# A nanobody against a PIN domain nuclease

The target was a PIN domain nuclease from Rhodopirellula bahusiensis. The nanobody's site on it was mostly helical, bordered by a loop and a short stretch of strand.

Target sequence: MQVLCDTNILVRLANPGDPKHDLTLNALARLSKDGHKRVLVPQCLYEYHVVVTRPVQDNGLGLSGTRAIADIDQLIAINHLMDDEPGIFQKWKSTVGQFKVIGKQAHDARLVAAMDHHGLTCLLTFNDKHFKRFTHLRIVTPDDVVNGGLSGKEK

Starting nanobody: QVQLVESGGRLVQTGGSLRLSCAASGDLFSIFPMGWFRQAPGKEREFVAAIIFLGGGTYYADSVAGRFTISRDNAKNTVALQMNSLKPEDTAIYYCAAAKSYRRIRNADYWGQGTQVTVSS

In silico complex, binder last:
Amino acid sequence: MQVLCDTNILVRLANPGDPKHDLTLNALARLSKDGHKRVLVPQCLYEYHVVVTRPVQDNGLGLSGTRAIADIDQLIAINHLMDDEPGIFQKWKSTVGQFKVIGKQAHDARLVAAMDHHGLTCLLTFNDKHFKRFTHLRIVTPDDVVNGGLSGKEK
Amino acid sequence: QVQLVESGGRLVQTGGSLRLSCAASGDLFSIFPMGWFRQAPGKEREFVAAIIFLGGGTYYADSVAGRFTISRDNAKNTVALQMNSLKPEDTAIYYCAAAKSYRRIRNADYWGQGTQVTVSS
């Protein structure tokens, strides 16, 4: 199965001091062991760059731009990147209207629009509550994956 | 079908330099912390250096800090150890290792066969 990895998964991989770093590593390893494919979309990489280059005092990782690009190259090299395509904007506009999305949640709706466009149905994220309204999607957390892979999270 | 294969070990003179390489096979190693350990004759295996997948974090044993540099090649799924200012006490079998956690690198889950480094007077 193809599993989209949300930005908060990628950021925790970059920070071994994060209390969820090891959990994240083991969740991704479990997906690979079970024969699932890790997928990325550009939005997660744009957001990765923002978060990891932000100063530590502003809840970032303080990485240089050069390091952030190197990380993005490494992420693309080992994951399946599904690039932006015409039509994702219209799906986003439709999603925001249908689900009455407001504020910062519009960024989550953009991710959902990219998933719907590419036929992706499974999202790995720590922010599962942000996606509850999108009931056609399977939302899994790293804890879910480590404890049961994808077999324990049907519908 | 996870394999770690070290190369580059040889005889060098004190003060010399040497570069070790570790090739990893399998998708799992692309996200795991990787590192180097060494074992001198009659001694326990000891940690040398580690590198994380993202963020550029590197970690060194005090005995090699400033002399050794660990690096990771994204395209080749390889980890290298550049060893400068070598001393006789650096003589050991050097092992490439990978772990499911950076906190577990001392008890790594995967090991290579080792490569011999000998530093002569």

All structures and binding effects were computed, and none was measured. Residues are numbered sequentially along each chain, without an antibody numbering scheme. Each mutant was made from, and compared with, the best design so far, called the incumbent.

In the starting model, the binder's first recognition loop, CDR1, lay across target Leu25, Leu28, Ala29 and Ile78, and its Asp27 formed a salt bridge with target Arg38. CDR2 placed Phe53 and Leu54 against target Leu13 and Leu75, while CDR3 reached target Pro16 and Asp22.

## The helical face and target Asp22

Assuming the binder acquired I31V/F53Q, the complex was predicted to be far less stable. Binder Ile31 had rested on target Leu28, and binder Phe53 on target Leu13, Gln74, Leu75 and Ile78. The mutant could not be placed reliably, so its contacts were unknown. Putting a polar amide on a largely hydrophobic patch was a plausible cost, but the two substitutions were not separated.

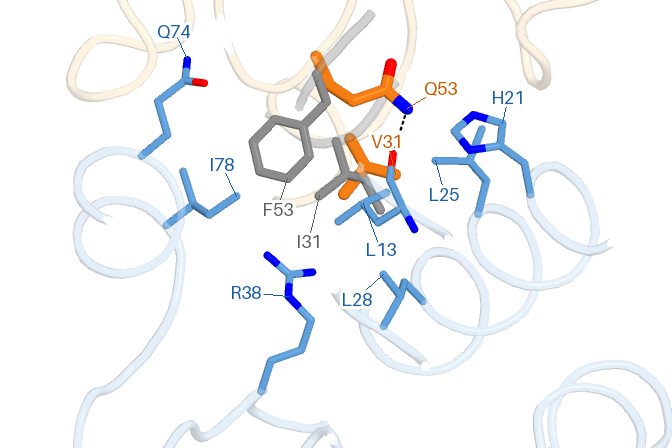
I31V/F53Q near target Leu13, Leu28, Gln74 and Ile78, with old side chains gray, new ones orange and target residues blue. Throughout, dashed lines are the polar contacts of just the one model drawn; the text counts only contacts that most of the models share.

Introduced into the starting design, F32L/R103K produced a predicted gain in binding, and this mutant became the incumbent. Binder Phe32 had leaned on target Ala29, whereas the smaller leucine met target Leu25. Binder Arg103 had formed a salt bridge with target Asp22, which the lysine only grazed, and binder Ser101 lost its hydrogen bond to that aspartate. The leucine pairing may have outweighed these polar losses, although neither substitution was tested alone.

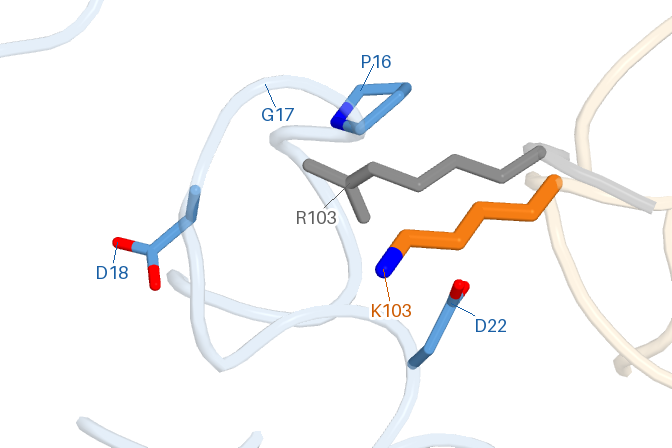
R103K beside target Pro16, Gly17, Asp18 and Asp22.

With I31V/F53Q in place on this new incumbent, predicted binding fell sharply. Binder Ile31 had been touching target Leu25 and Leu28, and binder Phe53 target Leu13, Leu75 and Ile78. Again no trustworthy arrangement emerged, so the changes at binder positions 32 and 103 had not made this pair tolerable.

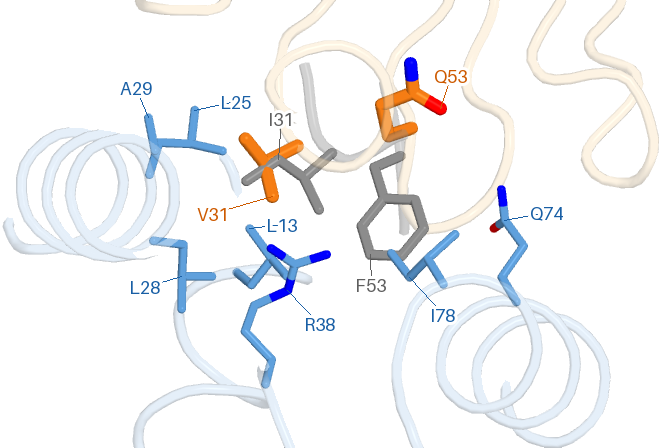
I31V/F53Q among target Leu13, Leu25, Leu28 and Ile78.

If I31V/A99W/K100L were made, the prediction ran, binding would probably improve, and all three were carried forward. Binder Lys100 had only brushed target Leu25 and Asn26, but leucine settled against that asparagine and hydrogen-bonded to it through the backbone. Binder Val31 kept target Leu28 and let go of target Leu25, while binder Trp99 found no steady partner. Target Arg38 traded its salt bridge for hydrogen bonds with binder Ser30 and the backbone of binder Asp27.

Credit could not be assigned to one substitution. Valine at binder position 31 was evidently compatible with a gain, however, which cast suspicion on F53Q in the earlier losses.

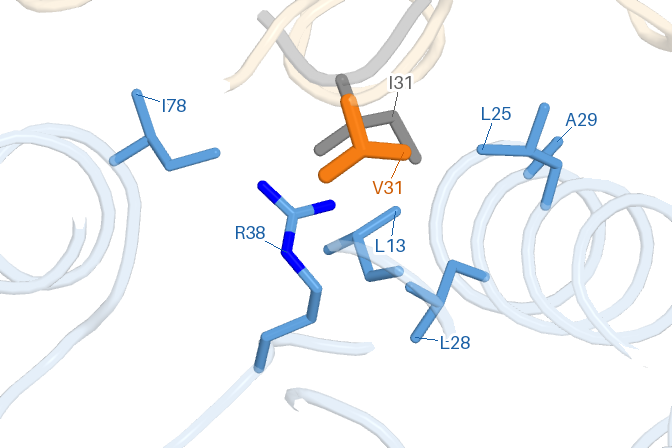
I31V near target Leu13, Leu25, Leu28 and Arg38.

## CDR1 and CDR2 along the helices

The predicted effect of L28I/F53Q on binding was negative. Binder Phe53 had spanned target Gln74, Leu75 and Ile78, of which glutamine retained only Ile78, and binder Asn74 in the framework lost its hold on target Gln74. Binder Ile28 kept the leucine's contact with target Ala29 and added target Ser32. Thinner packing around the glutamine offered one explanation, but either substitution could have contributed.

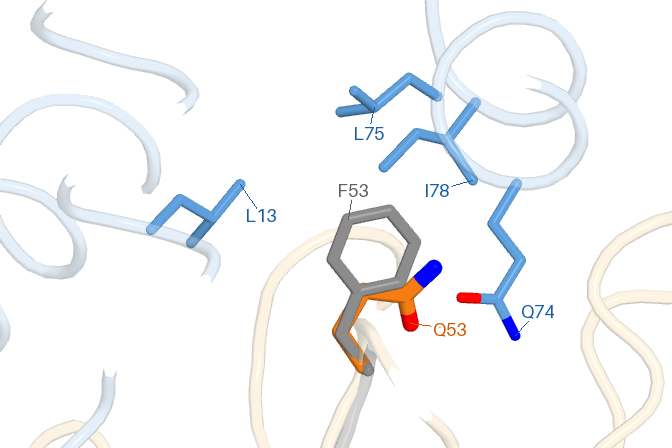
F53Q facing target Leu13, Gln74, Leu75 and Ile78.

Under L28I alone, computed binding was worse, so the previous loss could not be blamed simply on glutamine. Isoleucine touched target Ala29 just as leucine had. Binder Asp27 regained its contact with target Ser32 and its salt bridge to target Arg38 but lost its backbone bond to that arginine, and binder Leu54 left target Gln74. Isoleucine branches closer to the backbone and may have shifted the loop, though the contacts did not clearly explain the loss.

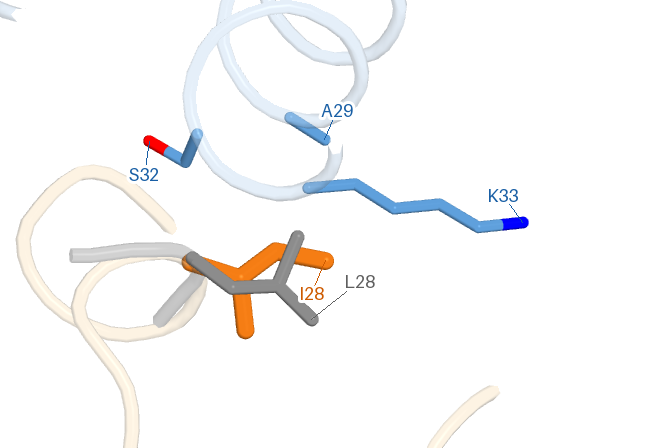
L28I beside target Ala29, Ser32 and Lys33.

## Around the target's Pro16 loop

Assuming the binder took on S30K/I52L/G55W, the complex was expected to be less stable. Binder Gly55 had scarcely reached target Arg67 and Asp71. Tryptophan spread over target Ala14, Asn15, Leu61, Leu63 and Arg67 and added hydrogen bonds, while binder Leu52 made firmer contact with target Pro16 than isoleucine had. Binder Lys30 stayed on target Ile78 but lacked the serine's hydrogen bond to target Arg38. A positive charge near that arginine, or the loss of glycine's flexibility, may have cost more than the new contacts returned.

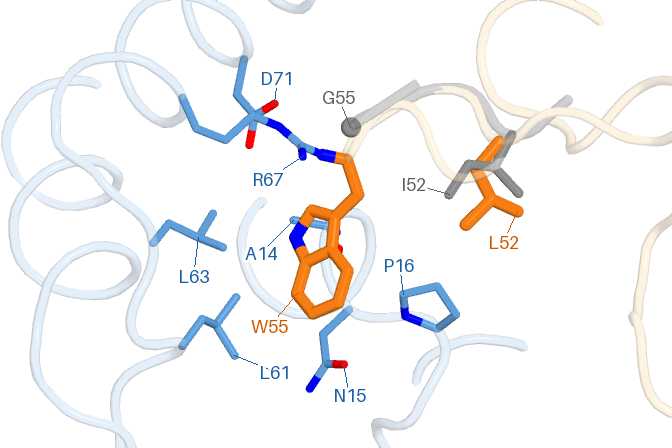
I52L/G55W near target Ala14, Pro16, Leu61, Leu63 and Arg67.

Introduced into the incumbent, Y102A produced a gain in modelled binding and was kept. Binder Tyr102 had made only glancing contact with target Asp22. Alanine fitted against target Pro16 and used its backbone to hydrogen-bond to target Asp22, while binder Lys103 gained hydrogen bonds to the backbone of target Pro16 and Asp18. This gain belonged to a single substitution, and it suggested that removing a bulky ring let CDR3 sit closer.

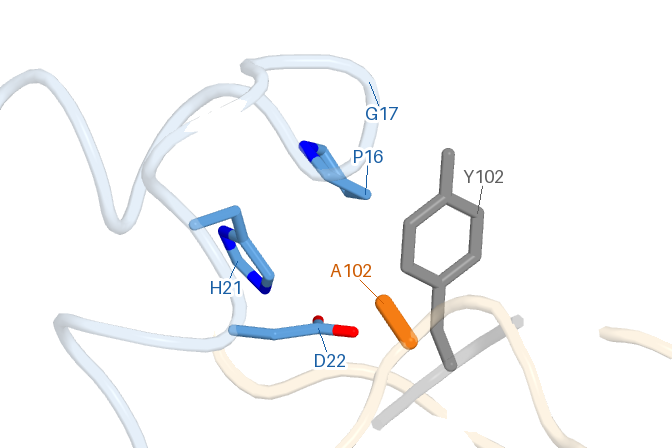
Y102A beside target Pro16, Gly17, His21 and Asp22.

With I52M/G57I in place, predicted binding rose, and both substitutions joined the incumbent. Binder Ile52 had hardly met target Pro16, and binder Gly57 had no lasting contact. Afterwards methionine and isoleucine both lay against that proline. Its ring offers a nonpolar surface, so covering it probably helped, though the share of each side chain was unknown.

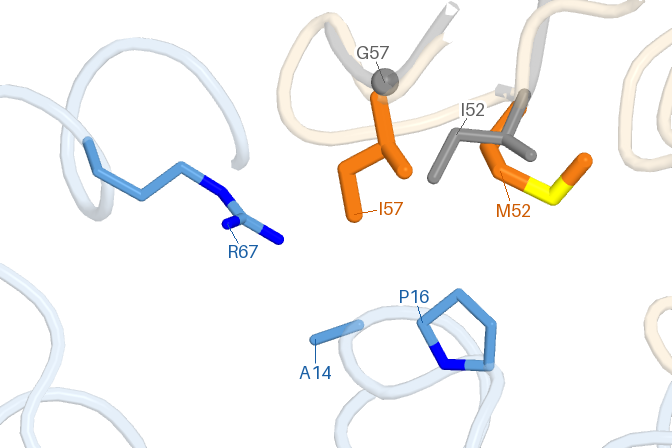
I52M/G57I near target Ala14, Pro16 and Arg67.

## The CDR2 tip and the loops beside it

If D27E/F53Y/S101E were made, binding was predicted to be severely compromised. In the incumbent, binder Asp27 formed a salt bridge with target Lys37, binder Ser101 hydrogen-bonded to target Asp22, and binder Phe53 covered target Leu13, Gln74, Leu75 and Ile78. The mutant had no dependable binding geometry. Glutamate might have repelled target Asp22, or the tyrosine hydroxyl might have suited the hydrophobic patch poorly, but both ideas remained conjecture.

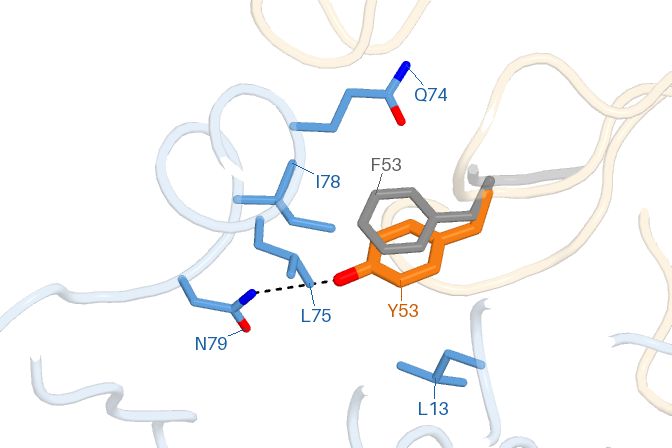
F53Y among target Leu13, Gln74, Leu75, Ile78 and Asn79.

The computed effect of V31I/L54W on binding was strongly negative. Binder Leu54 had touched target Leu13, Asp71 and Gln74. Tryptophan kept these and added target Ala14, Leu75 and a hydrogen bond to the backbone of target Leu13. Binder Ile31 stayed on target Leu28 and also reached target Leu13. Meanwhile binder Phe53 lost target Leu13 and Leu75, and binder Asn74 its hydrogen bond to target Gln74. The larger side chains seemed to have gained their contacts by crowding out their neighbours.

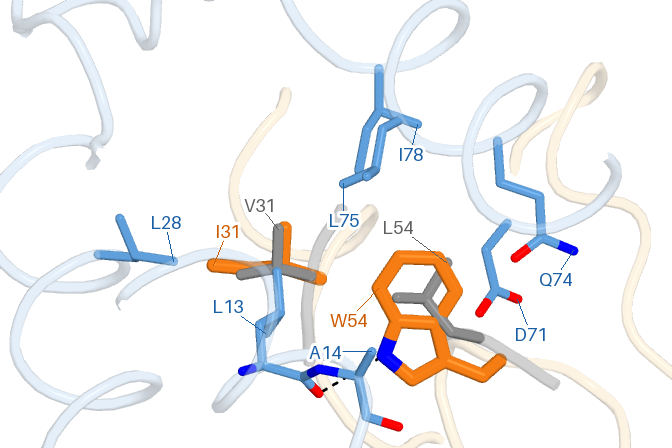
V31I/L54W near target Leu13, Ala14, Leu28, Asp71 and Leu75.

Under L100Y, predicted binding was worse. Tyrosine preserved the leucine's packing and backbone hydrogen bond with target Asn26 and extended to target Ala29, but binder Leu32 came away from target Leu25. The ring may therefore have displaced a more useful contact than the one it added.

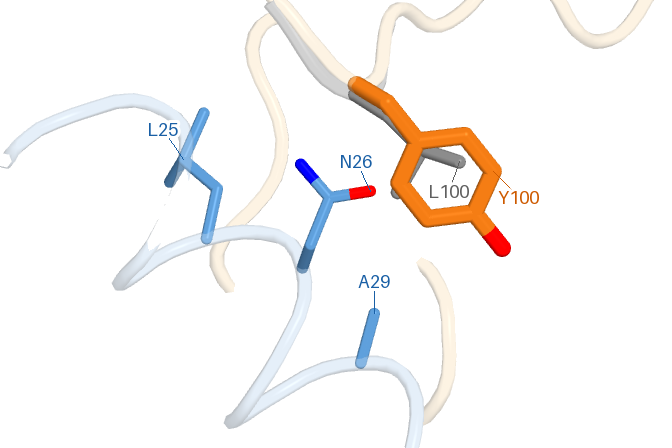
L100Y beside target Leu25, Asn26 and Ala29.

Assuming the binder acquired F53V/L100E, the complex was expected to be much less stable. Binder Val53 only skimmed target Ile78, leaving the rest of the phenylalanine's patch, and binder Glu100 lost the leucine's packing and backbone bond with target Asn26. Binder Leu32 also parted from target Leu25, and binder Ala102 and Lys103 from target Pro16. Shrinking one hydrophobic side chain while giving another a charge apparently loosened all three loops.

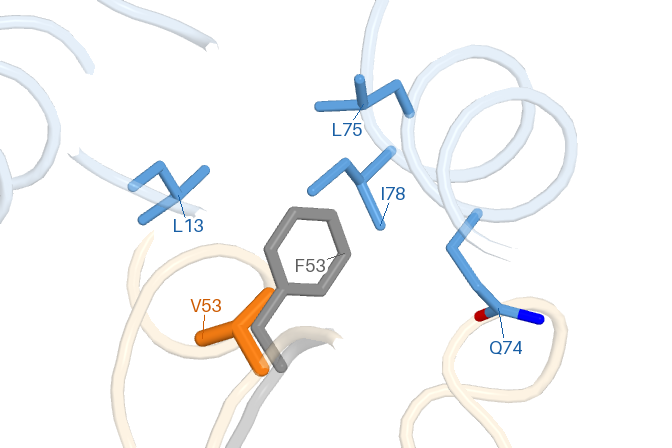
F53V facing target Leu13, Gln74, Leu75 and Ile78.

## The surfaces around target Leu25 and Leu13

Introduced into the incumbent, L32I/G55N produced a large loss in predicted binding. Binder Ile32 barely reached target Leu25, where leucine had sat firmly. Binder Asn55 went beyond the glycine's faint contacts, touching target Pro16 and hydrogen-bonding with target Ala14 and Arg67. Yet binder Leu100 lost its packing against target Asn26, and binder Lys103 its bond to target Pro16. As with G55W, new contacts at this position accompanied a loss, though other substitutions clouded both cases.

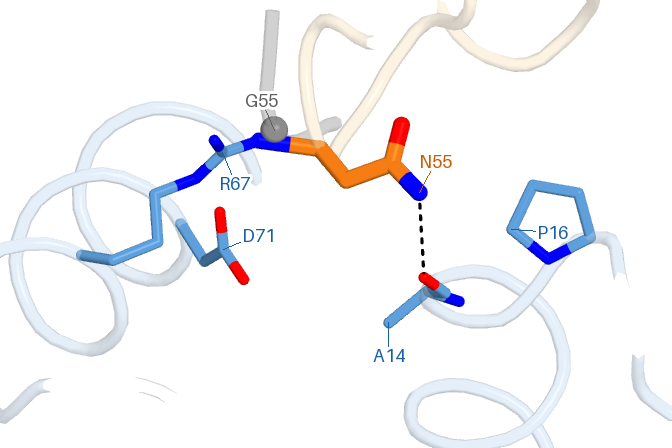
G55N near target Ala14, Pro16, Arg67 and Asp71.

With P33T/L54F/I57T in place, modelled binding fell steeply. Binder Pro33 had rested on target Leu25, binder Leu54 on target Leu13, Asp71 and Gln74, and binder Ile57 on target Pro16. No credible docked structure remained to inspect. The loss of proline's rigidity, extra bulk at the CDR2 tip and a more polar neighbour for target Pro16 were all possible causes.

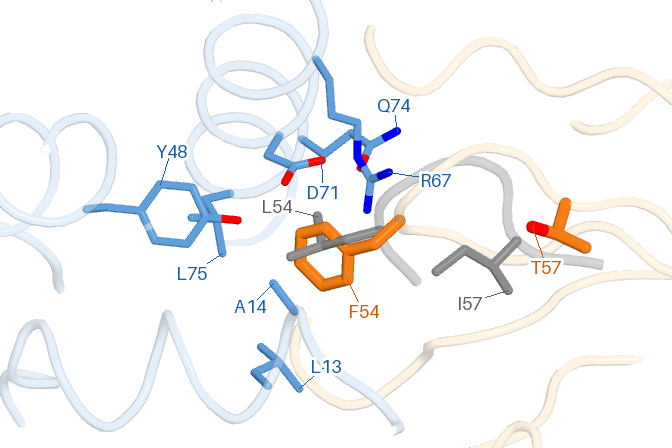
L54F/I57T among target Leu13, Ala14, Tyr48, Arg67 and Asp71.

If L32Y were made, binding was expected to be badly compromised. Tyrosine kept the leucine's contact with target Leu25 and reached target Ala29, as the original phenylalanine had. However, binder Leu100 lost both packing and hydrogen bonding with target Asn26, and binder Ala102 left target Pro16. An aromatic ring here probably interfered with the seating of CDR3, a reading consistent with the earlier gain under F32L/R103K.

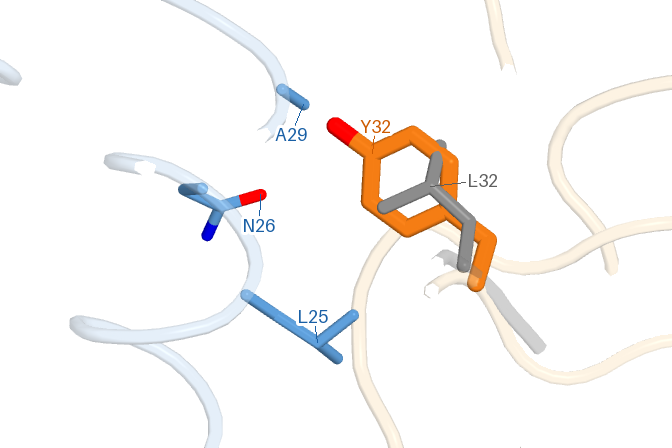
L32Y beside target Leu25, Asn26 and Ala29.

The predicted effect of F53L on binding was about neutral, and the incumbent stayed. Of the phenylalanine's partners, leucine kept only target Ile78. Binder Leu54 shifted its packing from target Gln74 to Leu75, binder Asn74 shifted from target Gln74 to Ile78, and binder Val31 met target Arg38. These adjustments may have compensated, although similar gains had not rescued F53V/L100E. The aromatic ring itself appeared dispensable.

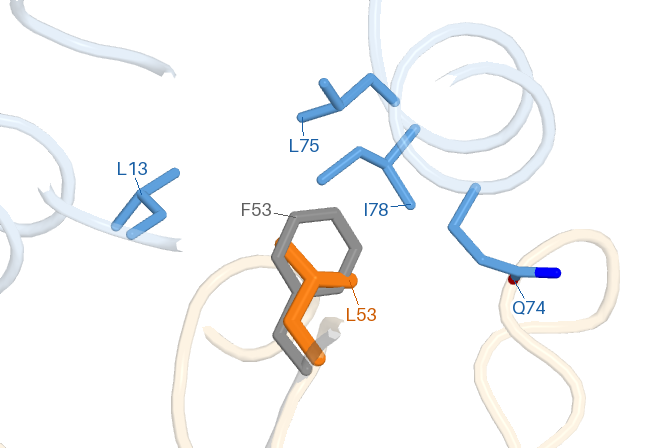
F53L facing target Leu13, Gln74, Leu75 and Ile78.

## The whole interface

The best design carried I31V/F32L/I52M/G57I/A99W/K100L/Y102A/R103K. It was predicted to bind far better than the starting nanobody, and its interface was modelled with confidence.

Final nanobody: QVQLVESGGRLVQTGGSLRLSCAASGDLFSVLPMGWFRQAPGKEREFVAAIMFLGGITYYADSVAGRFTISRDNAKNTVALQMNSLKPEDTAIYYCAAWLSAKRIRNADYWGQGTQVTVSS

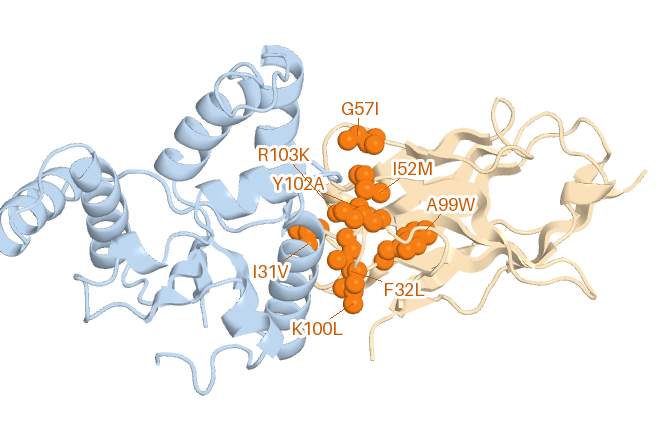
The final complex, with the target pale blue, the binder pale orange and side chains that differ from the start as orange spheres.

On the target's helices, the predictions favored hydrophobic side chains of moderate size. Binder Leu28 met target Ala29, binder Val31 met target Leu28, and binder Leu32 and Pro33 shared target Leu25. The patch around target Leu13, Leu75 and Ile78 accepted phenylalanine or leucine at binder position 53, next to binder Leu54. Binder Leu100 lay against target Asn26.

Around target Pro16, they favored nonpolar cover from binder Met52 and Ile57, and a small residue at binder position 102. Polar contacts completed the preferred interface: binder Ser101, Ala102 and Lys103 engaged target Asp22, binder Asp27 engaged target Lys37 and Arg38, and binder Asn74 engaged target Gln74.

The clearest things to avoid, each predicted to weaken binding on its own, were tyrosine at binder position 32 or 100 and isoleucine at binder position 28. Polar or small residues at binder position 53, aromatics at 54, replacements for Gly55 and glutamate in CDR3 were disfavored only in combinations, so those warnings were less certain. Across this site, the predictions favored side chains that fitted without dislodging their neighbours over those that simply touched more of the target.